Reading a Nanobody Interface on an Aldo/Keto Reductase, One Substitution at a Time

How does a small antibody domain hold a surface that is greasy in one spot and charged in the next? The target is an aldo/keto reductase from Pseudomonadota, and the binder is a nanobody. On the target, Ile11, Phe83 and Tyr178 offer hydrophobic and aromatic surface, while Asp80 and Asp124 carry negative charge and Lys81 and Arg177 positive charge. A binder has to cover the first group without leaving the second unanswered. All structures and binding outcomes here are computational estimates, not laboratory measurements.

Residues are numbered sequentially along each chain shown.

Target sequence: MQFKPLGHTGINLPEICLGTMTFGEQNTQQEAFEQLNYALEHGLYFWDTAEMYSVPPKPETYGATETILGNWFAQHGQRDKVFLASKIAGPGFGGTHIRDGHTKFNSEHISQAIDGSLKRLKTDYIDLYQLHWPERHTNFFGTLAYGNQQAQNDYDTTPLEETLLALQKEINRGRIRYIGLSNETPWGTMKFLQLAENLALLQIVG

Starting nanobody: QVQLVESGGGLVQVGGSLRLSCVVSGSSSDIRGVGWYRQAPGKRREMVADILSANLFLYAGSVKGRFTISRDNAKKTSYLQMNNVKPEDTGVYYCRLLRRGLYWGQGTQVTVSS

Predicted complex (target, then binder):
Amino acid sequence: MQFKPLGHTGINLPEICLGTMTFGEQNTQQEAFEQLNYALEHGLYFWDTAEMYSVPPKPETYGATETILGNWFAQHGQRDKVFLASKIAGPGFGGTHIRDGHTKFNSEHISQAIDGSLKRLKTDYIDLYQLHWPERHTNFFGTLAYGNQQAQNDYDTTPLEETLLALQKEINRGRIRYIGLSNETPWGTMKFLQLAENLALLQIVG
Amino acid sequence: QVQLVESGGGLVQVGGSLRLSCVVSGSSSDIRGVGWYRQAPGKRREMVADILSANLFLYAGSVKGRFTISRDNAKKTSYLQMNNVKPEDTGVYYCRLLRRGLYWGQGTQVTVSS
């Protein structure tokens, strides 16, 4: 996975982070803890997770990765040493079990997603919160999510401005710190940046 | 109530140094999530430096290598050491705490003179 900086200030995050997508599927909690401890010992302070993990997405393992990380934080009390990234799932991509399908990027669904992630992670903040993939119709992950990827004017698609304002509200509440995009198109990235600048929003990072 | 008070601003000559301080007050407040921002005339407020975690720091490209952010948790104080200042560093400098809310200081003016 790749970070995309969204600000014009030249903000650069580490290119190497600890991926956690197998915790709770291929890796037990004990195996995951060994990896997390090893990462800290070797200076890997940037940890990346998502509400939908583990991968492959299944109802049985939904949220397992964030839960394992939360258990680690509760046991070790070292949350402040970790720059923690998580992601909100969009619609499609086999994730109808996520929040009962409430996976739009509107204010209500974003608030619900953050509530769930903070509970599983056992922390009151996330350092980098990412849109895991676009809500609108686009080609991503080398597959098409038919019905949502081919039209920018989908009747039920949340306007990007509304999404940005919802995320800014969560920043103002102190629940997320930086915002990012994952698996976005160049067009979507440019539109987000334009809207953030026009709205004078702060703390947007890719 | 959480309060942030910046100090240490003023006039500084090009190439000089200045140290800004931000004291965070309020019972049970902690200093996690402290960062420094600045606003030049006619421009938006922008990030200058942030402490991302205990061992991870972030700097705007324009100040990297010249500015250093630090904190003293016991004193609930963040510092921005500004070295080798340039005219483009002129502006109002704000500290920001992002922890159970978003809090800003009143700002301190830094003016770099040639």

The starting design is the first incumbent, meaning the best design so far. Each trial changes the incumbent, and its substitutions are kept only if the result is predicted to be better.

Trial 1. What happens if the glycine at position 101, in the binder's CDR3 loop, becomes a tyrosine, G101Y?
Prediction: the substitution is strongly damaging, and the incumbent stays. Binder Gly101 pairs backbone to backbone with target Arg173. With Tyr101 the model finds no dependable placement, perhaps because a bulky ring doesn't fit where there was no side chain.

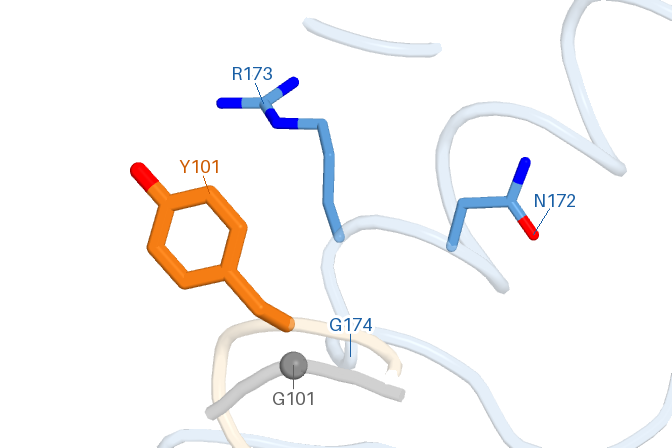
Binder G101Y, with the old side chain gray, the new one orange and target Asn172, Arg173 and Gly174 blue. Throughout, dashed lines are the polar contacts of just the one model drawn; a bond that most other predictions lack is treated as absent in the text.

Trial 2. Can CDR2 take L52Y and L58I while CDR3 takes R96P?
Prediction: binding is much weaker, so none of the three is kept. Leu52 lies against target Phe83 and Tyr178, and its backbone hydrogen-bonds to Arg177. Leu58 covers Ile11 and Tyr178, and binder Arg96 sits near Arg177, a like charge. The variant has no trustworthy pose, and the blame can't be divided.

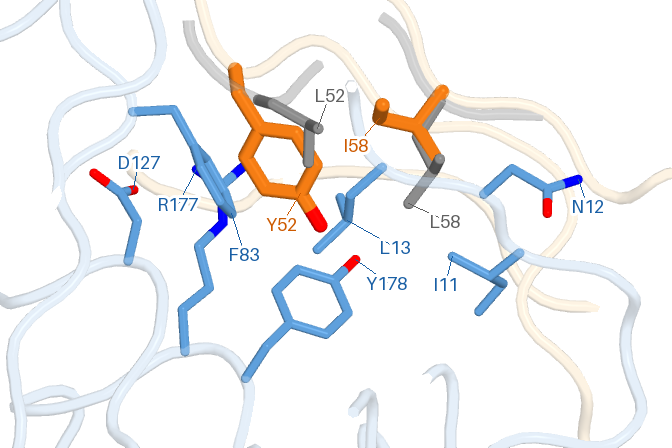
Binder L52Y and L58I, laid onto the earlier design's pose, near target Ile11, Asn12, Leu13, Phe83, Asp127, Arg177 and Tyr178.

Trial 3. Binder Arg96 in CDR3 is now changed alone, to a neutral asparagine. How does R96N fare?
Prediction: much weaker binding, and the incumbent is unchanged. This is a surprise, because removing a positive charge from beside target Arg177 should ease repulsion. The model no longer places the binder reliably, and the contacts don't explain why.

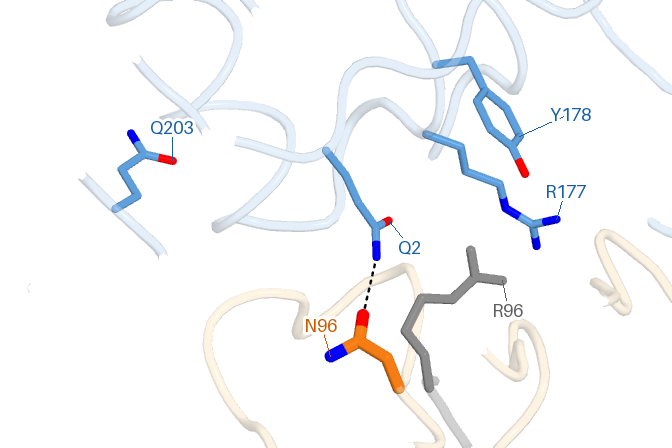
Binder R96N near target Gln2, Arg177, Tyr178 and Gln203.

Trial 4. What if G33N in CDR1, S53P in CDR2 and R96W in CDR3 arrive together?
Prediction: the set is severely damaging, and it is dropped. Gly33 has only slight contact with target Arg177. Ser53 does more: its side chain hydrogen-bonds to the backbone of Lys81, and it touches Lys81 and Val82. Proline has no side-chain group to make that bond, which may contribute, but the three changes are not separated.

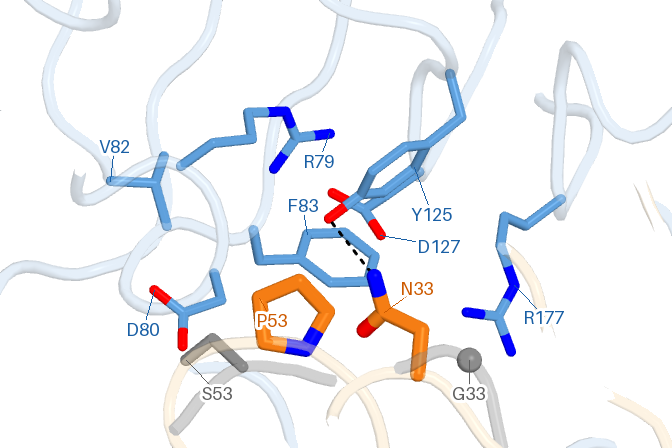
Binder G33N and S53P near target Arg79, Asp80, Val82, Phe83, Tyr125, Asp127 and Arg177.

Trial 5. Would G33Y, S53G and R100G, spread over the three CDR loops, suit the site?
Prediction: binding is again far weaker, and the incumbent remains. Binder Arg100 forms a salt bridge with target Asp124, and Ser53 bonds to the Lys81 backbone. Glycine can do neither through a side chain, a plausible part of the loss. Tyr33 can't be judged separately.

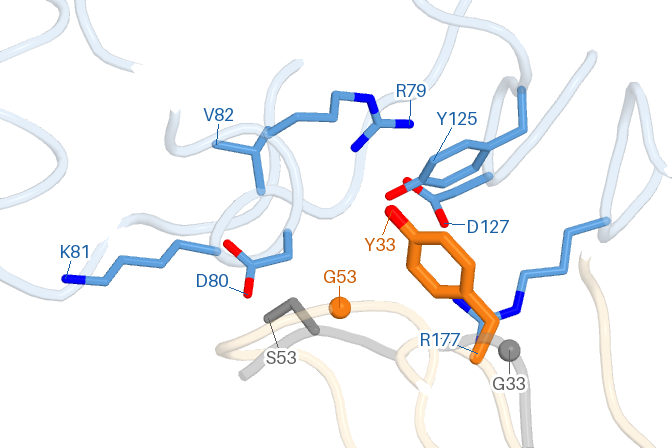
Binder G33Y and S53G, laid onto the earlier design's pose, near target Arg79, Asp80, Lys81, Val82, Tyr125, Asp127 and Arg177.

Trial 6. In CDR2, can a leucine be exchanged for the longer, more flexible methionine, L56M?
Prediction: binding is stronger, and L56M joins the incumbent. Leu56 rests on target Pro14 and Phe83. Met56 keeps both and adds Tyr45 and Phe46. The likely reason is reach: a longer hydrophobic side chain covers more of this greasy patch.

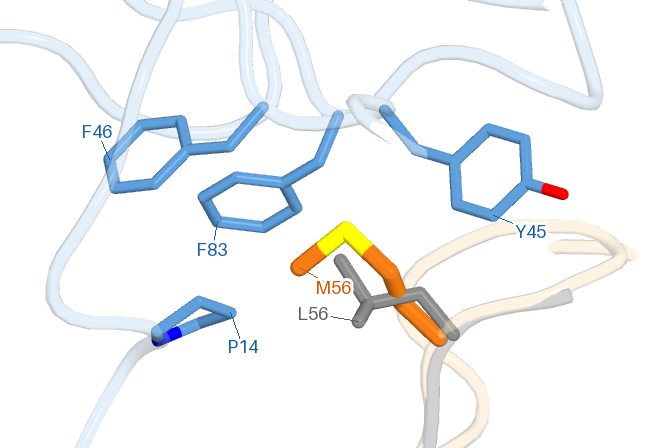
Binder L56M near target Pro14, Tyr45, Phe46 and Phe83.

Trial 7. Next come three CDR2 changes, L52I, S53R and L58V. Do they help?
Prediction: together they are strongly damaging, and Met56 stays in an otherwise unchanged incumbent. Leu52 and Leu58 lose their shape but not their hydrophobic character, while Ser53 gives way to a large positive charge beside target Lys81. That charge may repel, though no single change is isolated and no clear pose survives.

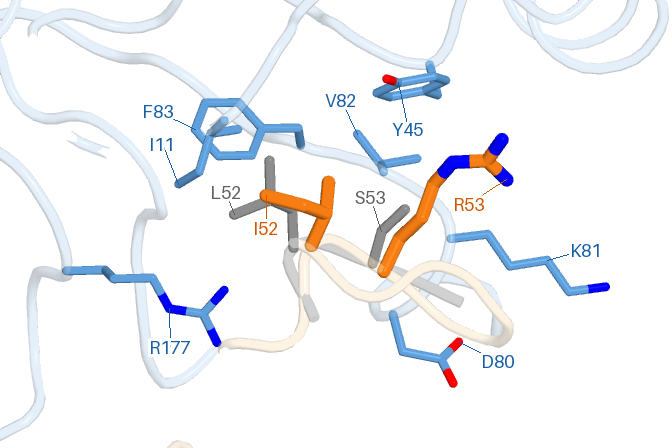
Binder L52I and S53R near target Ile11, Tyr45, Asp80, Lys81, Val82, Phe83 and Arg177.

Trial 8. How does the interface respond to S53T and L58Y in CDR2 with R96Y in CDR3?
Prediction: much reduced binding, so the incumbent holds. Threonine keeps a hydroxyl at 53, yet the set still fails to give a credible pose. A tyrosine at 58 may be too large for the space Leu58 fills against target Ile11 and Tyr178, but Arg96 is lost as well.

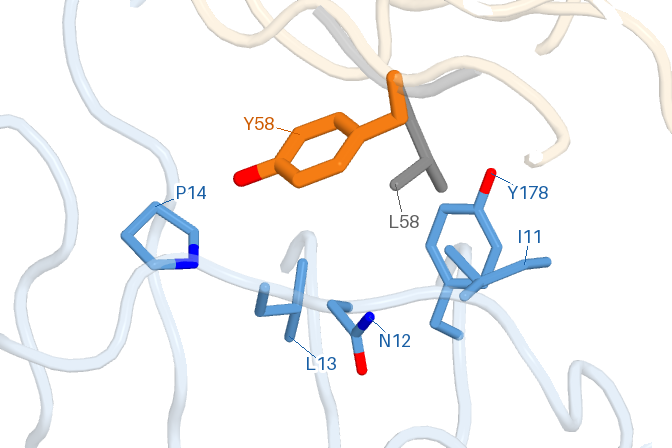
Binder L58Y, laid onto the earlier design's pose, near target Ile11, Asn12, Leu13, Pro14 and Tyr178.

Trial 9. What do G33W in CDR1, L52N in CDR2 and L98F in CDR3 do as a set?
Prediction: the set is advantageous, and all three enter the incumbent. The binder shifts on the target. Trp33 now covers Arg177, Asn52 bonds through its side chain to the Asp80 backbone, and Phe98 reaches Tyr125 and Ile176 while keeping Gly174 and Arg177. Binder Arg32 gains a salt bridge with Asp124, and Ser53 trades the Lys81 backbone for Asp80. Flat aromatic rings stack well on arginine, a likely benefit, though the credit is shared.

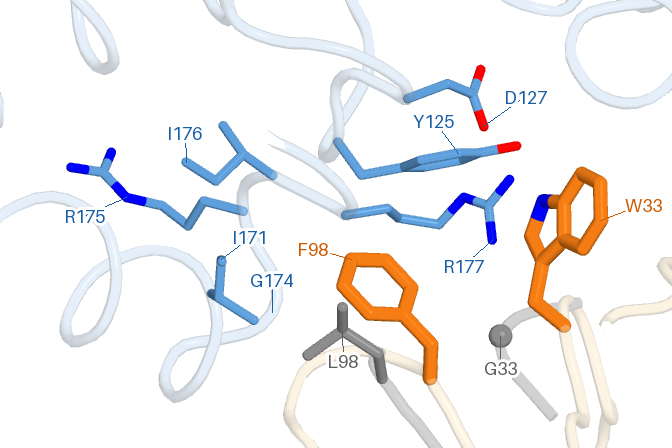
Binder G33W and L98F near target Tyr125, Asp127, Ile171, Gly174, Arg175, Ile176 and Arg177.

Trial 10. Does CDR2 gain from N52H, A54R and L58Q?
Prediction: no; binding is far weaker and the incumbent stands. Before the change, Asn52 bonds to the Asp80 backbone, Ala54 touches Asp80, and Leu58 covers target Ile11, Phe83 and Tyr178. Polar glutamine is a poor match for that last, largely hydrophobic group, which may matter, but the three are not tested apart.

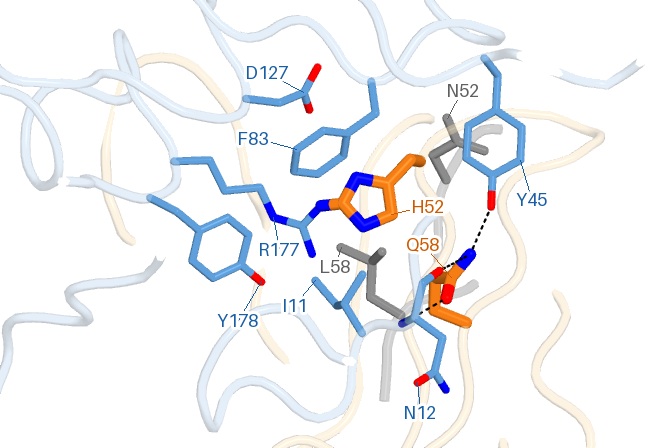
Binder N52H and L58Q near target Ile11, Asn12, Tyr45, Phe83, Asp127, Arg177 and Tyr178.

Trial 11. Binder position 33 now holds tryptophan. Would another aromatic do, W33Y?
Prediction: the swap is severely damaging, and Trp33 remains. It is the only change, so the loss belongs to this position. Trp33 lies against target Arg177; tyrosine is also aromatic but smaller, so size probably matters here as well as aromaticity.

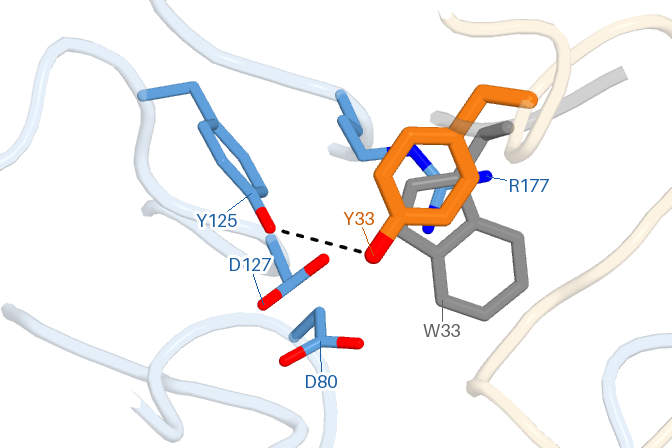
Binder W33Y near target Asp80, Tyr125, Asp127 and Arg177.

Trial 12. If a neutral side chain is tried again at binder position 96, this time the longer glutamine, what does R96Q do?
Prediction: binding is much reduced, and Arg96 stays. Gln96 gains a hydrogen bond to target Lys119, but the binder shifts. Met47 leaves Ile11, while Asn52 and Ser53 lose their bonds at Asp80. One new bond seems poor exchange for three lost contacts, though why Arg96 favors the better pose remains unclear.

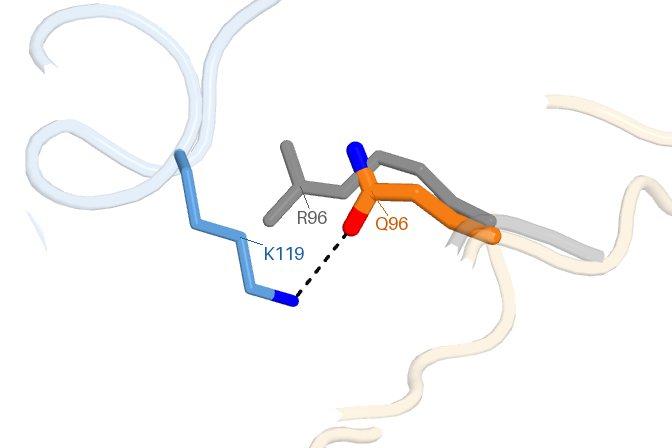
Binder R96Q near target Lys119, with the old binder laid onto the new pose.

Trial 13. Now N55G and M56L in CDR2 are combined with R99Q in CDR3. Is the set tolerated?
Prediction: more than tolerated; binding is improved, and all three are kept. Neither 55 nor 99 has a steady target contact before or after. Leu56 keeps target Tyr45, Lys81 and Val82 but gives up Phe83, which Trp33 now touches, while Ala54 gains Lys81. The neighbors may simply settle better, but no single substitution can claim the gain.

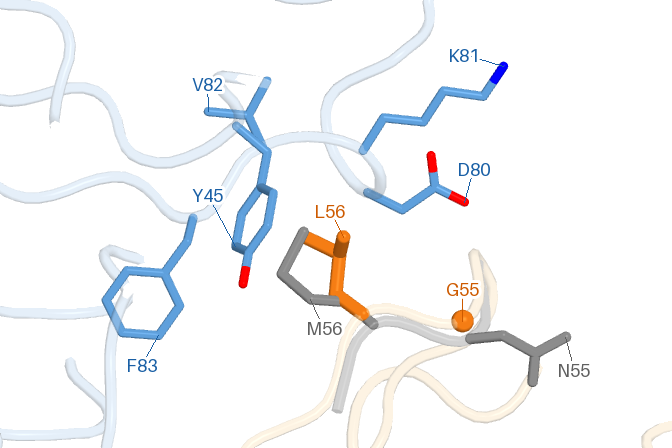
Binder N55G and M56L near target Tyr45, Asp80, Lys81, Val82 and Phe83.

Trial 14. Can Y59N at the end of CDR2 join F98D and L102F in CDR3?
Prediction: binding is weaker, though not drastically, and the incumbent stays. Asp98 forms a salt bridge with target Arg177 but gives up Tyr125, Gly174 and Ile176. Asn59 loses the backbone hydrogen bonds that Tyr59 makes with Asn12. Phe102 adds Ile171 to Asn172. The new charge pair may not repay the lost surface and bonds, but the shares are unknown.

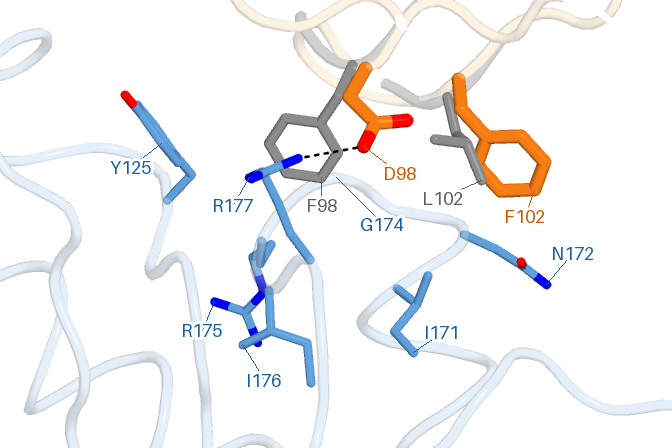
Binder F98D and L102F near target Tyr125, Ile171, Asn172, Gly174, Arg175, Ile176 and Arg177.

Trial 15. What follows from R32N in CDR1 with A54Q and L56S in CDR2?
Prediction: a large loss of binding, leaving the incumbent as it was. Arg32 has a salt bridge with target Asp124 and touches Tyr125; Ala54 meets Asp80 and Lys81; Leu56 covers Tyr45, Lys81 and Val82. Neutral asparagine can't keep the salt bridge, and small, polar serine covers less hydrophobic surface. Either could contribute, and no reliable pose remains to decide.

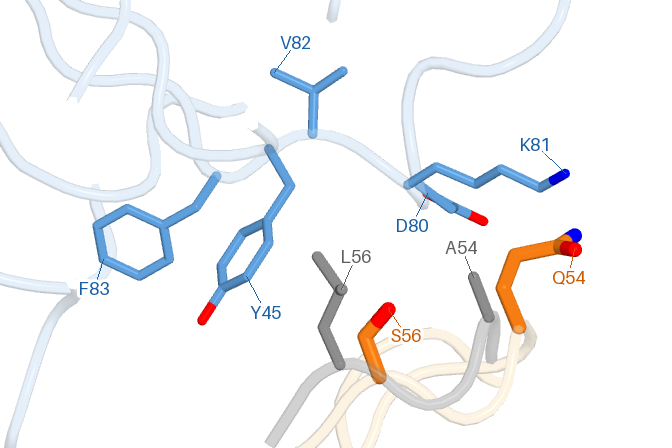
Binder A54Q and L56S near target Tyr45, Asp80, Lys81, Val82 and Phe83.

Trial 16. Finally for these loops, how do L56I and Y59R in CDR2 sit with L102F in CDR3?
Prediction: binding is essentially unchanged, so the incumbent is retained. Ile56 keeps all of Leu56's target contacts, as a similar hydrophobic side chain might. Arg59 keeps a backbone pairing with Asn12 but loses a second bond. Phe102 has little more than a graze with Ile171, and Phe98 loses Ile176.

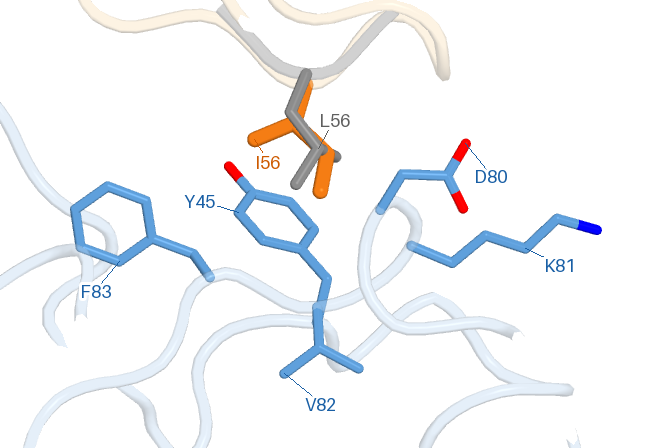
Binder L56I near target Tyr45, Asp80, Lys81, Val82 and Phe83.

The overall best is therefore the design from trial 13. It differs from the start by G33W, L52N, N55G, L98F and R99Q, with position 56 back to leucine, and its predicted binding is far stronger than the start's.

Final nanobody: QVQLVESGGGLVQVGGSLRLSCVVSGSSSDIRWVGWYRQAPGKRREMVADINSAGLFLYAGSVKGRFTISRDNAKKTSYLQMNNVKPEDTGVYYCRLFQRGLYWGQGTQVTVSS

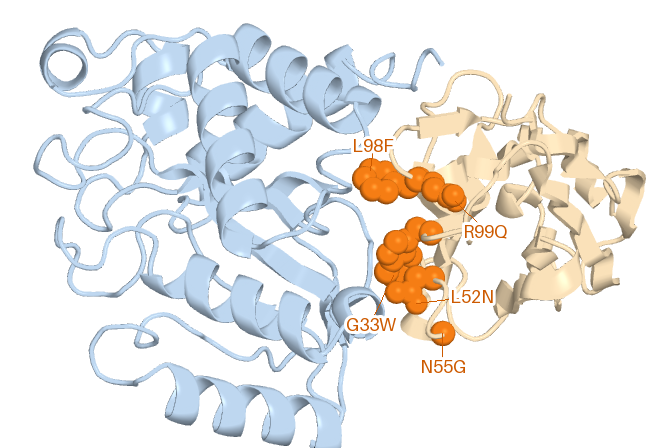
The whole final complex, with the target pale blue, the binder pale orange and the side chains that differ from the start shown as orange spheres.

What does this target want from a binder? The predictions favor large aromatics around target Arg177: tryptophan at binder 33, where tyrosine alone fails, and probably phenylalanine at 98, where aspartate came with a loss. Position 56 wants a hydrophobic side chain; leucine, methionine and isoleucine all serve, while serine appeared in a failed set. Leucine at 58 looks worth keeping over Ile11, Phe83 and Tyr178, since every set that replaced it did badly, though it was never tested alone.

Near target Asp80, asparagine at 52 and serine at 53 supply polar contacts, and the small Ala54 fits beside them. Arginines at 32 and 100 answer Asp124, and Asp50, never varied, pairs with Arg177. Keep Arg96 too: both neutral replacements tried alone were strongly damaging, for reasons the contacts don't show. Avoid bulk at Gly101, and be wary of changing several contact residues at once, because a failed set seldom shows which change was at fault.